The target is a HEAT repeat protein from Pseudomonadota.

Target sequence: MIARGVPDELLYVPIVISMDPPDFQWSQAICISLASHPHVNVRGNAILGFGHLARTCRRIDAAAVVPLIAAALQDESAYVRGHADDAAGDLLHYLDVRVPGHES

Starting binder: MSIVERFEIEVPSMSDEELEEVYNSLEEVLKKPREARKQMNKAFSVLRKAGLGGLADAIERLYEEAGGTREFYQKVASFLLIISRILMERA

The two are predicted to dock like this:
Amino acid sequence: MIARGVPDELLYVPIVISMDPPDFQWSQAICISLASHPHVNVRGNAILGFGHLARTCRRIDAAAVVPLIAAALQDESAYVRGHADDAAGDLLHYLDVRVPGHES
Amino acid sequence: MSIVERFEIEVPSMSDEELEEVYNSLEEVLKKPREARKQMNKAFSVLRKAGLGGLADAIERLYEEAGGTREFYQKVASFLLIISRILMERA
């Protein structure tokens, strides 16, 4: 989906830093901070970043992250819901962590 | 000239359909990195068919040399932003 009206510097930051993270804790903190962003593409990309971290770091703070993905599965935006589904799938696949509301 | 500047100069020659195809392939690189080679190859194919084979070759060399790095993913993100801007301006 092509992004509209989004700050360029925020749009792909969560993706880039989760795909090749300089530090797990730092990258996770950035994705957490952006997961509630008002712009659907920024918050959706932040949610997808949790899936990338599961793959690249083989860890996640489940207590902090699982509720965020679960809420994103109920997001008003189909973009966010789709990214939440992908992230939940990655948590299950790489970490064997289940997100409430995800059907794999 | 940087590869991002070259991309910005050359891709406005492409049709909306071609731009959307490249956009979708490059976005998949960021979303499903395990499929990155397949999606990069799709993007190269579209660029070559659009007459931008030199640009495709340059990006392919970058991918071969720096694929999997933050720097490479940042450049892919820049390409997506350029395409998004062009398509919004044409709308």

All structures and binding effects here come from computational prediction, not from laboratory measurement.

With L80→F, L81→R and S84→L installed, the binder is predicted to be far inferior to its parent, the starting design. In the parent's helix 5, L80 and L81 rest against target Y12, L81 also meets target D8, and S84 hydrogen-bonds to the target's A3 backbone. The variant cannot be placed reliably. Crowding or the loss of the serine hydroxyl could be responsible.

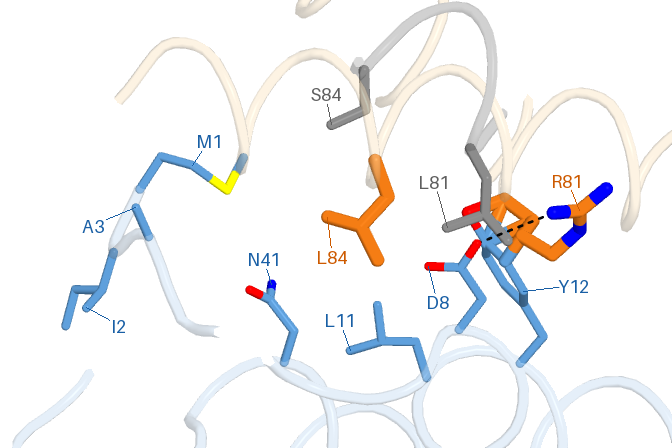
L81→R and S84→L near target A3, D8 and Y12, with old side chains gray, new ones orange and target residues blue. Here and below, any dashes link polar atoms that lie close in one sampled model; the description keeps to bonds found in a majority of the models.

Under L80→F alone, the modelled interaction is strongly disfavoured. Leucine lies against target Y12, whereas phenylalanine yields no dependable binding geometry. Aromatic rings often pair well, but this spot may lack room for a larger, more rigid side chain.

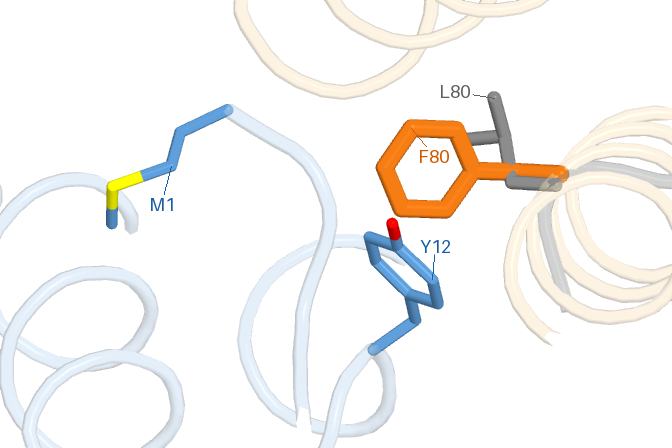
L80→F overlaid on the parent's pose, beside target M1 and Y12.

As a result of L30→V, R70→K and Y73→N, predicted affinity drops sharply. Binder L30 contacts target Y12, I15 and M19, binder Y73 covers target V16 and M19, and binder R70 forms a salt bridge with target D20. No clear complex emerges. Shrinking the side chains over a hydrophobic patch is a plausible cause, though lysine may also be a poor substitute for arginine's hydrogen bonding.

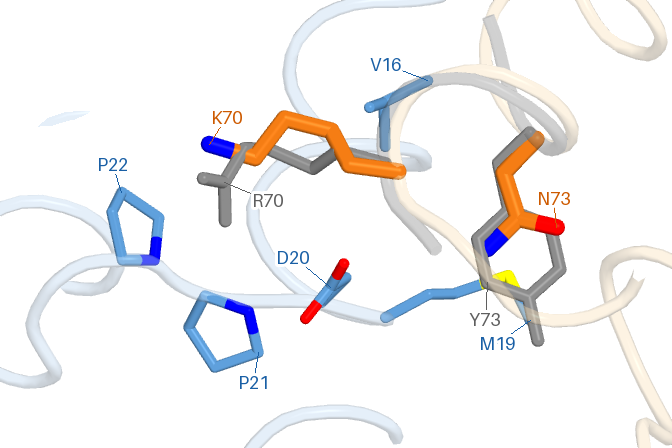
R70→K and Y73→N with target V16, M19, D20 and P22.

Checked in silico, A77→I looks like a major downgrade. The alanine's methyl group sits against target Y12 from helix 5, and the isoleucine version finds no convincing fit. A bulky, branched residue probably holds the two surfaces apart.

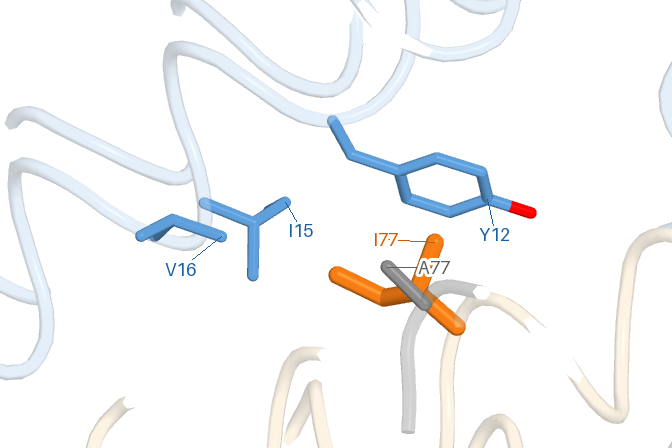
A77→I beside target Y12, I15 and V16.

Benchmarked against the parent, the variant with R34→I, Y73→G and L81→Y ranks far lower for predicted binding. Binder loop residue R34 only grazes target Y94, while Y73 lies on target V16 and M19, and L81 on target D8 and Y12. The new contacts are uncertain. Glycine removes a whole ring and tends to weaken helices, making it a suspect, although its effect is not isolated.

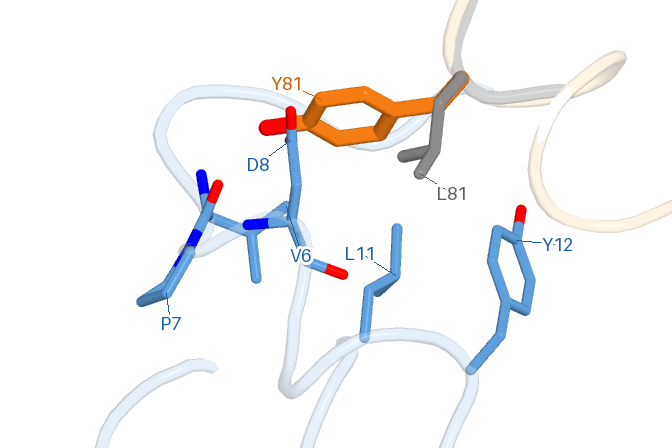
L81→Y superimposed on the parent's pose, near target D8, L11 and Y12.

With E27→S in place, the design is expected to bind far more weakly. The helix 2 glutamate hydrogen-bonds to the backbone of target M1. Serine may be too short to reach, but there is no trustworthy structure to confirm that.

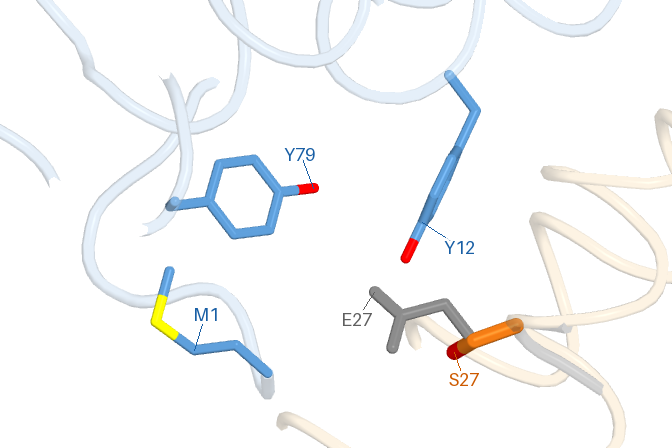
E27→S laid onto the parent's pose, with target M1, Y12 and Y79.

Under the E20→Q variant, binding is computed to be heavily disfavoured. Binder E20, in helix 2, has no consistent target contact, and the glutamine version cannot be positioned with confidence. The mutation removes a negative charge, but the contacts do not explain the result.

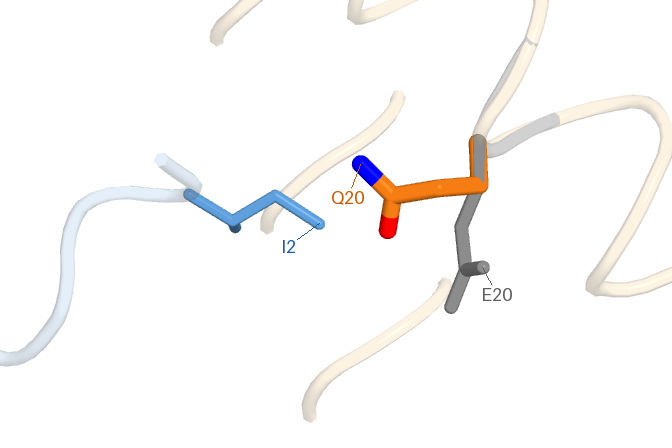
E20→Q overlaid on the parent's pose, with target I2.

As a result of Y23→F, predicted affinity increases. The helix 2 tyrosine touches target M1 and I2 and hydrogen-bonds to target Y12 and the M1 backbone, whereas phenylalanine merely brushes Y12. The reduced contact does not account for the gain, though the hydroxyl's bonds may not have repaid the cost of shedding water. This variant becomes the parent.

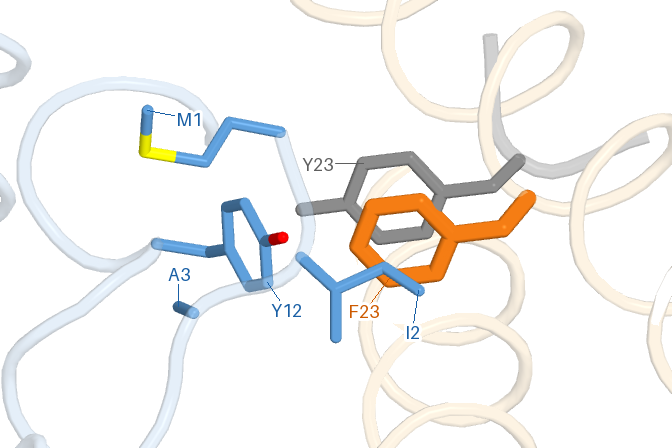
Y23→F near target M1, I2, A3 and Y12.

Tested computationally, R70→T looks like a severe downgrade. From helix 5, the arginine lies along target V16, D20 and P22, holding D20 through hydrogen bonds and a salt bridge. Threonine has neither the reach nor the charge, which may be why no credible complex appears.

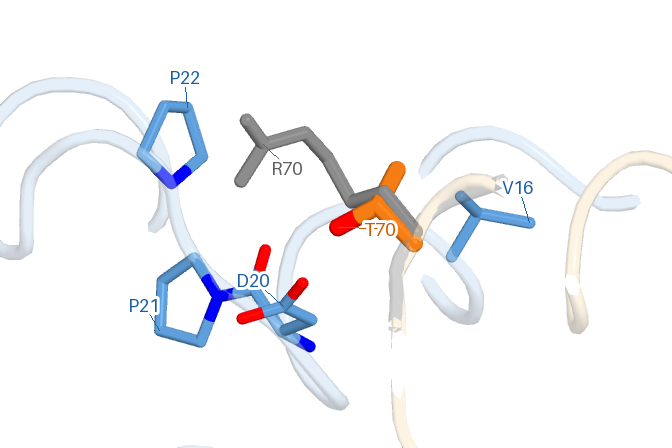
R70→T placed on the parent's pose, by target V16, D20 and P22.

Compared with the parent, the L55→S, Y73→R and M88→R variant ranks far lower in modelled binding. Binder L55 and M88 have no persistent target contact in this parent, while Y73 covers target V16 and M19. The variant's placement is unresolved. A charge may suit that greasy patch poorly, or serine in helix 4 may loosen the binder's own fold.

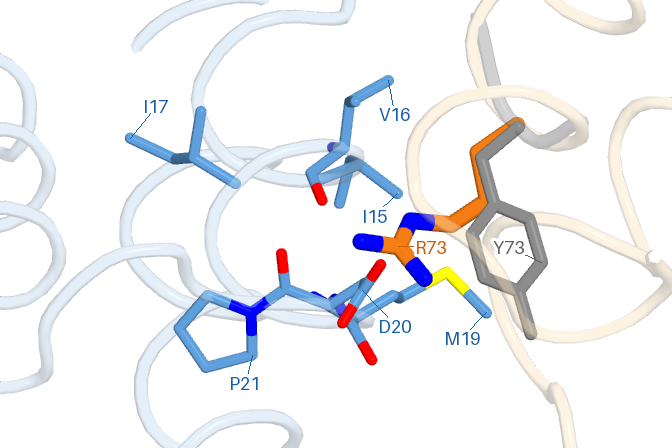
Y73→R overlaid on the parent's pose, near target V16, M19 and D20.

With G68→Y, T69→K and Y73→V installed, the binder is predicted to be much poorer. Its loop residues G68 and T69 only skim target D20, and the variant has no reliable bound arrangement. Valine probably covers target V16 and M19 less well than tyrosine, and replacing glycine could also strain the loop.

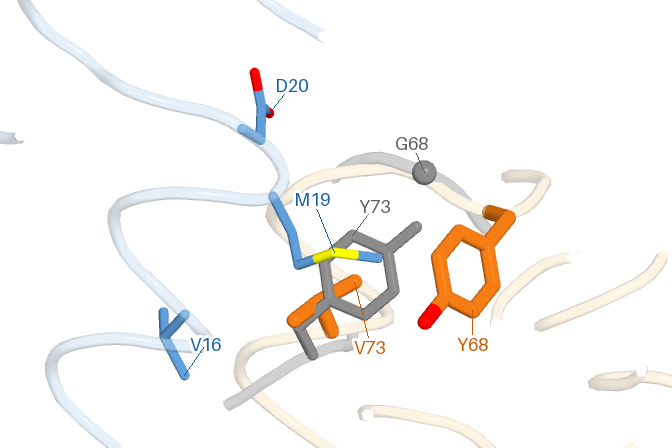
Y73→V and G68→Y with target V16, M19 and D20.

Under K31→F, the modelled interaction is strongly favoured. The helix 2 lysine leans on target L48 and H83 and hydrogen-bonds to target Y79 and H83. Phenylalanine gives up those bonds but keeps the packing. A flat, nonpolar ring likely suits this leucine and histidine surface better, with no charge to desolvate. F31 joins F23 in the parent.

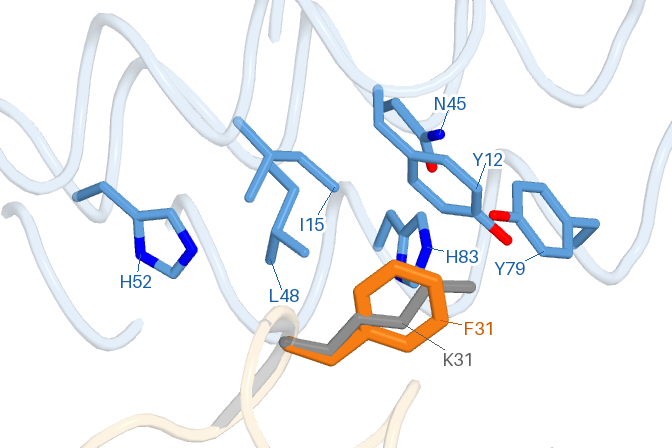
K31→F among target L48, H52, Y79 and H83.

As a result of F23→Y, F31→M and R34→P, computed affinity falls steeply. In this parent, F23 lightly touches target M1 and Y12, F31 rests on target L48 and H83, and R34 hydrogen-bonds to target Y94. The variant gives no clear pose. Any of the mutations could hurt, since they restore the less favoured tyrosine, remove a useful ring and constrain the loop.

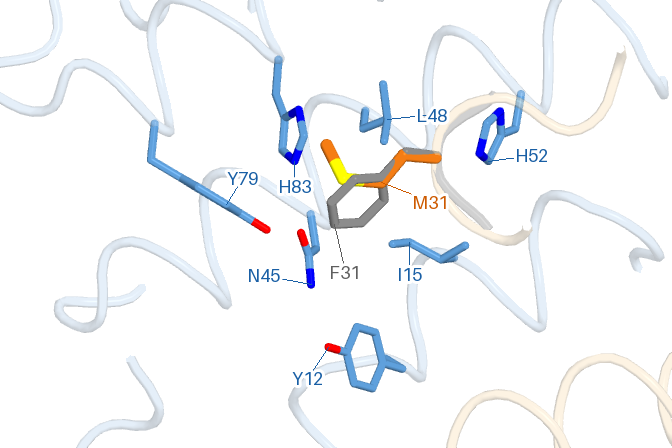
F31→M superimposed on the parent's pose, near target L48, Y79 and H83.

Checked in silico, L30→Y looks like a large step down. The helix 2 leucine nestles against target Y12 and I15 while its backbone hydrogen-bonds to target H52. Tyrosine leaves the complex poorly defined, perhaps because its longer, polar-tipped side chain cannot fit the same space.

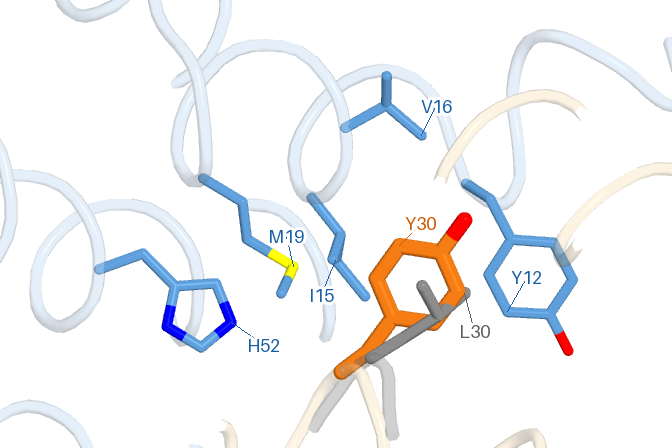
L30→Y laid onto the parent's pose, with target Y12, I15 and H52.

Set against the parent, R34→L ranks far lower for predicted binding. Leucine's side chain cannot hydrogen-bond to target Y94, the arginine's partner, and no dependable placement results. This suggests that the loop benefits from arginine's polarity or charge despite its modest contact.

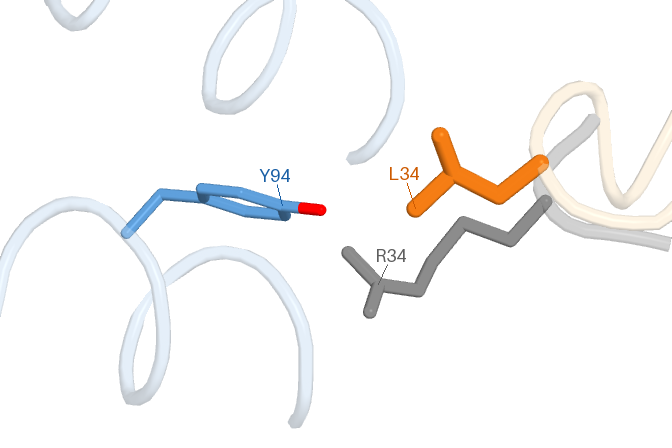
R34→L overlaid on the parent's pose, beside target Y94.

With F23→M, R34→L and R70→L installed, the design is expected to be a far weaker binder. The parent's F23 makes only light contact, but its R34 and R70 bond to target Y94 and D20, respectively. The new interface is undetermined. R34→L is already very damaging alone, so little can be inferred about the other mutations.

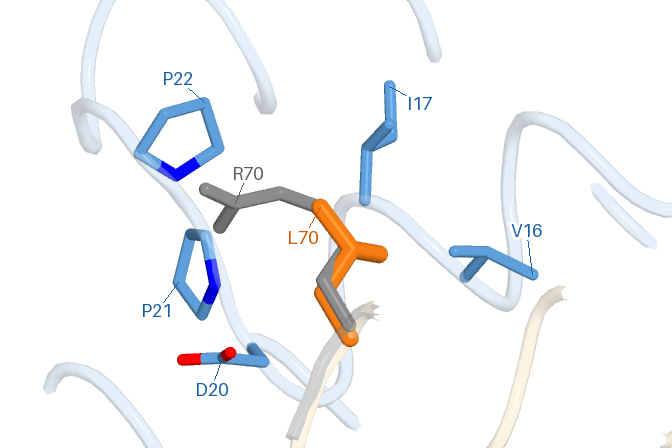
R70→L placed on the parent's pose, near target V16, D20 and P22.

Under the E35→R, Q39→A and L80→A variant, interaction is predicted to be favoured. Binder positions 35 (loop) and 39 (helix 3) make no lasting target contact before or after, and A80 still meets target Y12. A smaller residue may let helix 5 settle closer, consistent with the L80→F result, but the other mutations could contribute indirectly. All three pass into the parent.

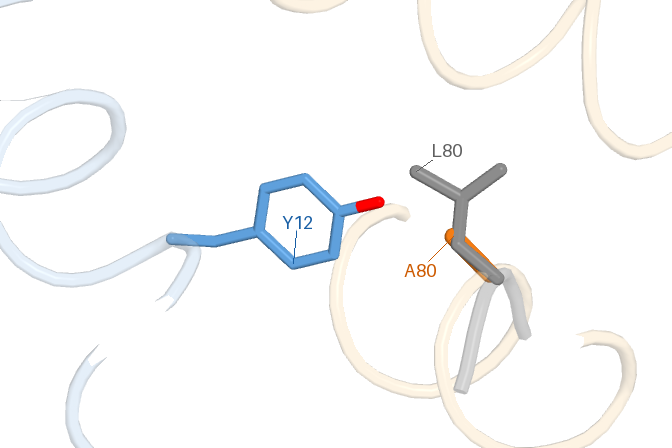
L80→A beside target Y12.

As a result of F31→I, R85→K and M88→R, modelled affinity decreases greatly. The parent's F31 now reaches target Y12, I15, N45, L48 and H83. Isoleucine retains only L48, and binder L30 loses its backbone bond to target H52. In helix 5, position 85 stays out of steady contact, while 88 trades packing against target R4 for a salt bridge with target D8. Losing the ring seems the likeliest cause, though it is not tested separately.

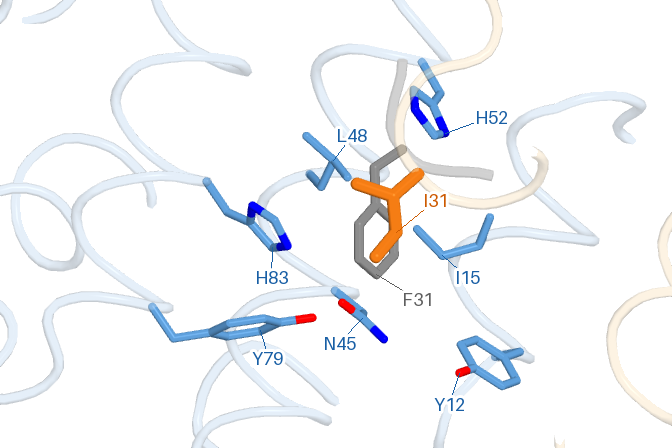
F31→I among target Y12, I15, N45, L48 and H83.

Evaluated computationally, F23→I looks like a wash. The parent's phenylalanine lies against target M1 and R4, while isoleucine makes no consistent contact, so that packing apparently adds little. The parent keeps F23.

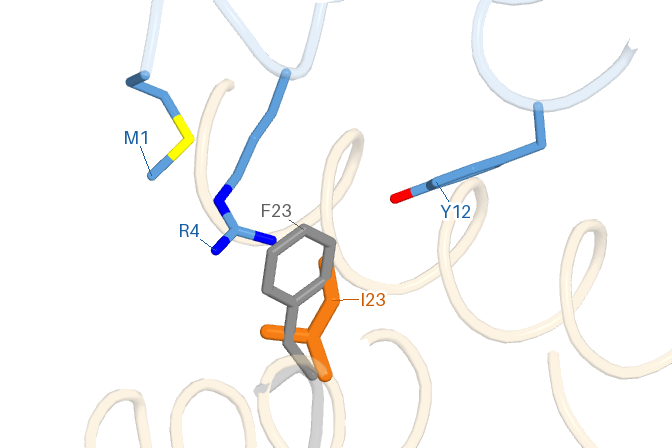
F23→I near target M1, R4 and Y12.

The best design overall carries Y23→F, K31→F, E35→R, Q39→A and L80→A. Its interface is confidently modelled, and it is predicted to bind far better than the start.

Final binder: MSIVERFEIEVPSMSDEELEEVFNSLEEVLFKPRRARKAMNKAFSVLRKAGLGGLADAIERLYEEAGGTREFYQKVASFALIISRILMERA

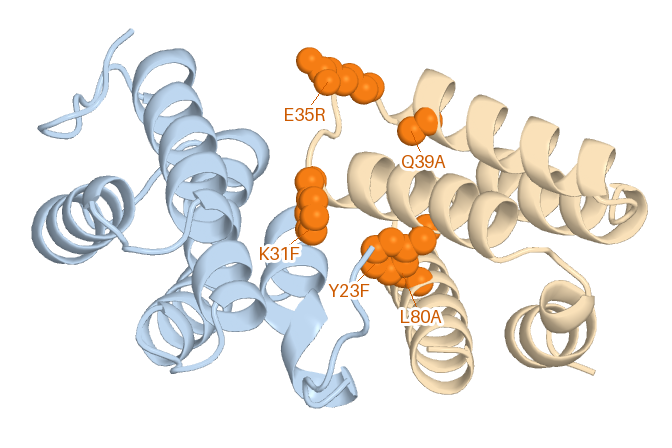
The final complex, with the target pale blue, the binder pale orange and side chains that differ from the start as orange spheres.

For this target, the predictions favour a closely fitted, mostly hydrophobic face built from binder helices 2 and 5. The clearest preference is phenylalanine at 31, against target L48, H83 and their neighbours. Leucine at 30 and tyrosine at 73 cover the target's Y12, I15, V16 and M19 patch. Around target Y12, alanine suits binder position 77 and probably 80, alongside leucine at 81. Position 23 does better with phenylalanine than tyrosine and also accepts isoleucine.

Among polar residues, the predictions favour keeping binder R70 by target D20, binder E27 (which ends up bonded to target Y12) and R34 in the loop. The final model also pairs binder K32 with target D86 and sets binder P33 against target M19, H52 and R55, though neither position is varied. Avoid extra bulk at binder positions 30, 77 and 80, shortening 27 or 70, and probably removing the rings at 31 and 73. Nor is a residue safe to change just because it lacks target contacts, as binder E20 shows.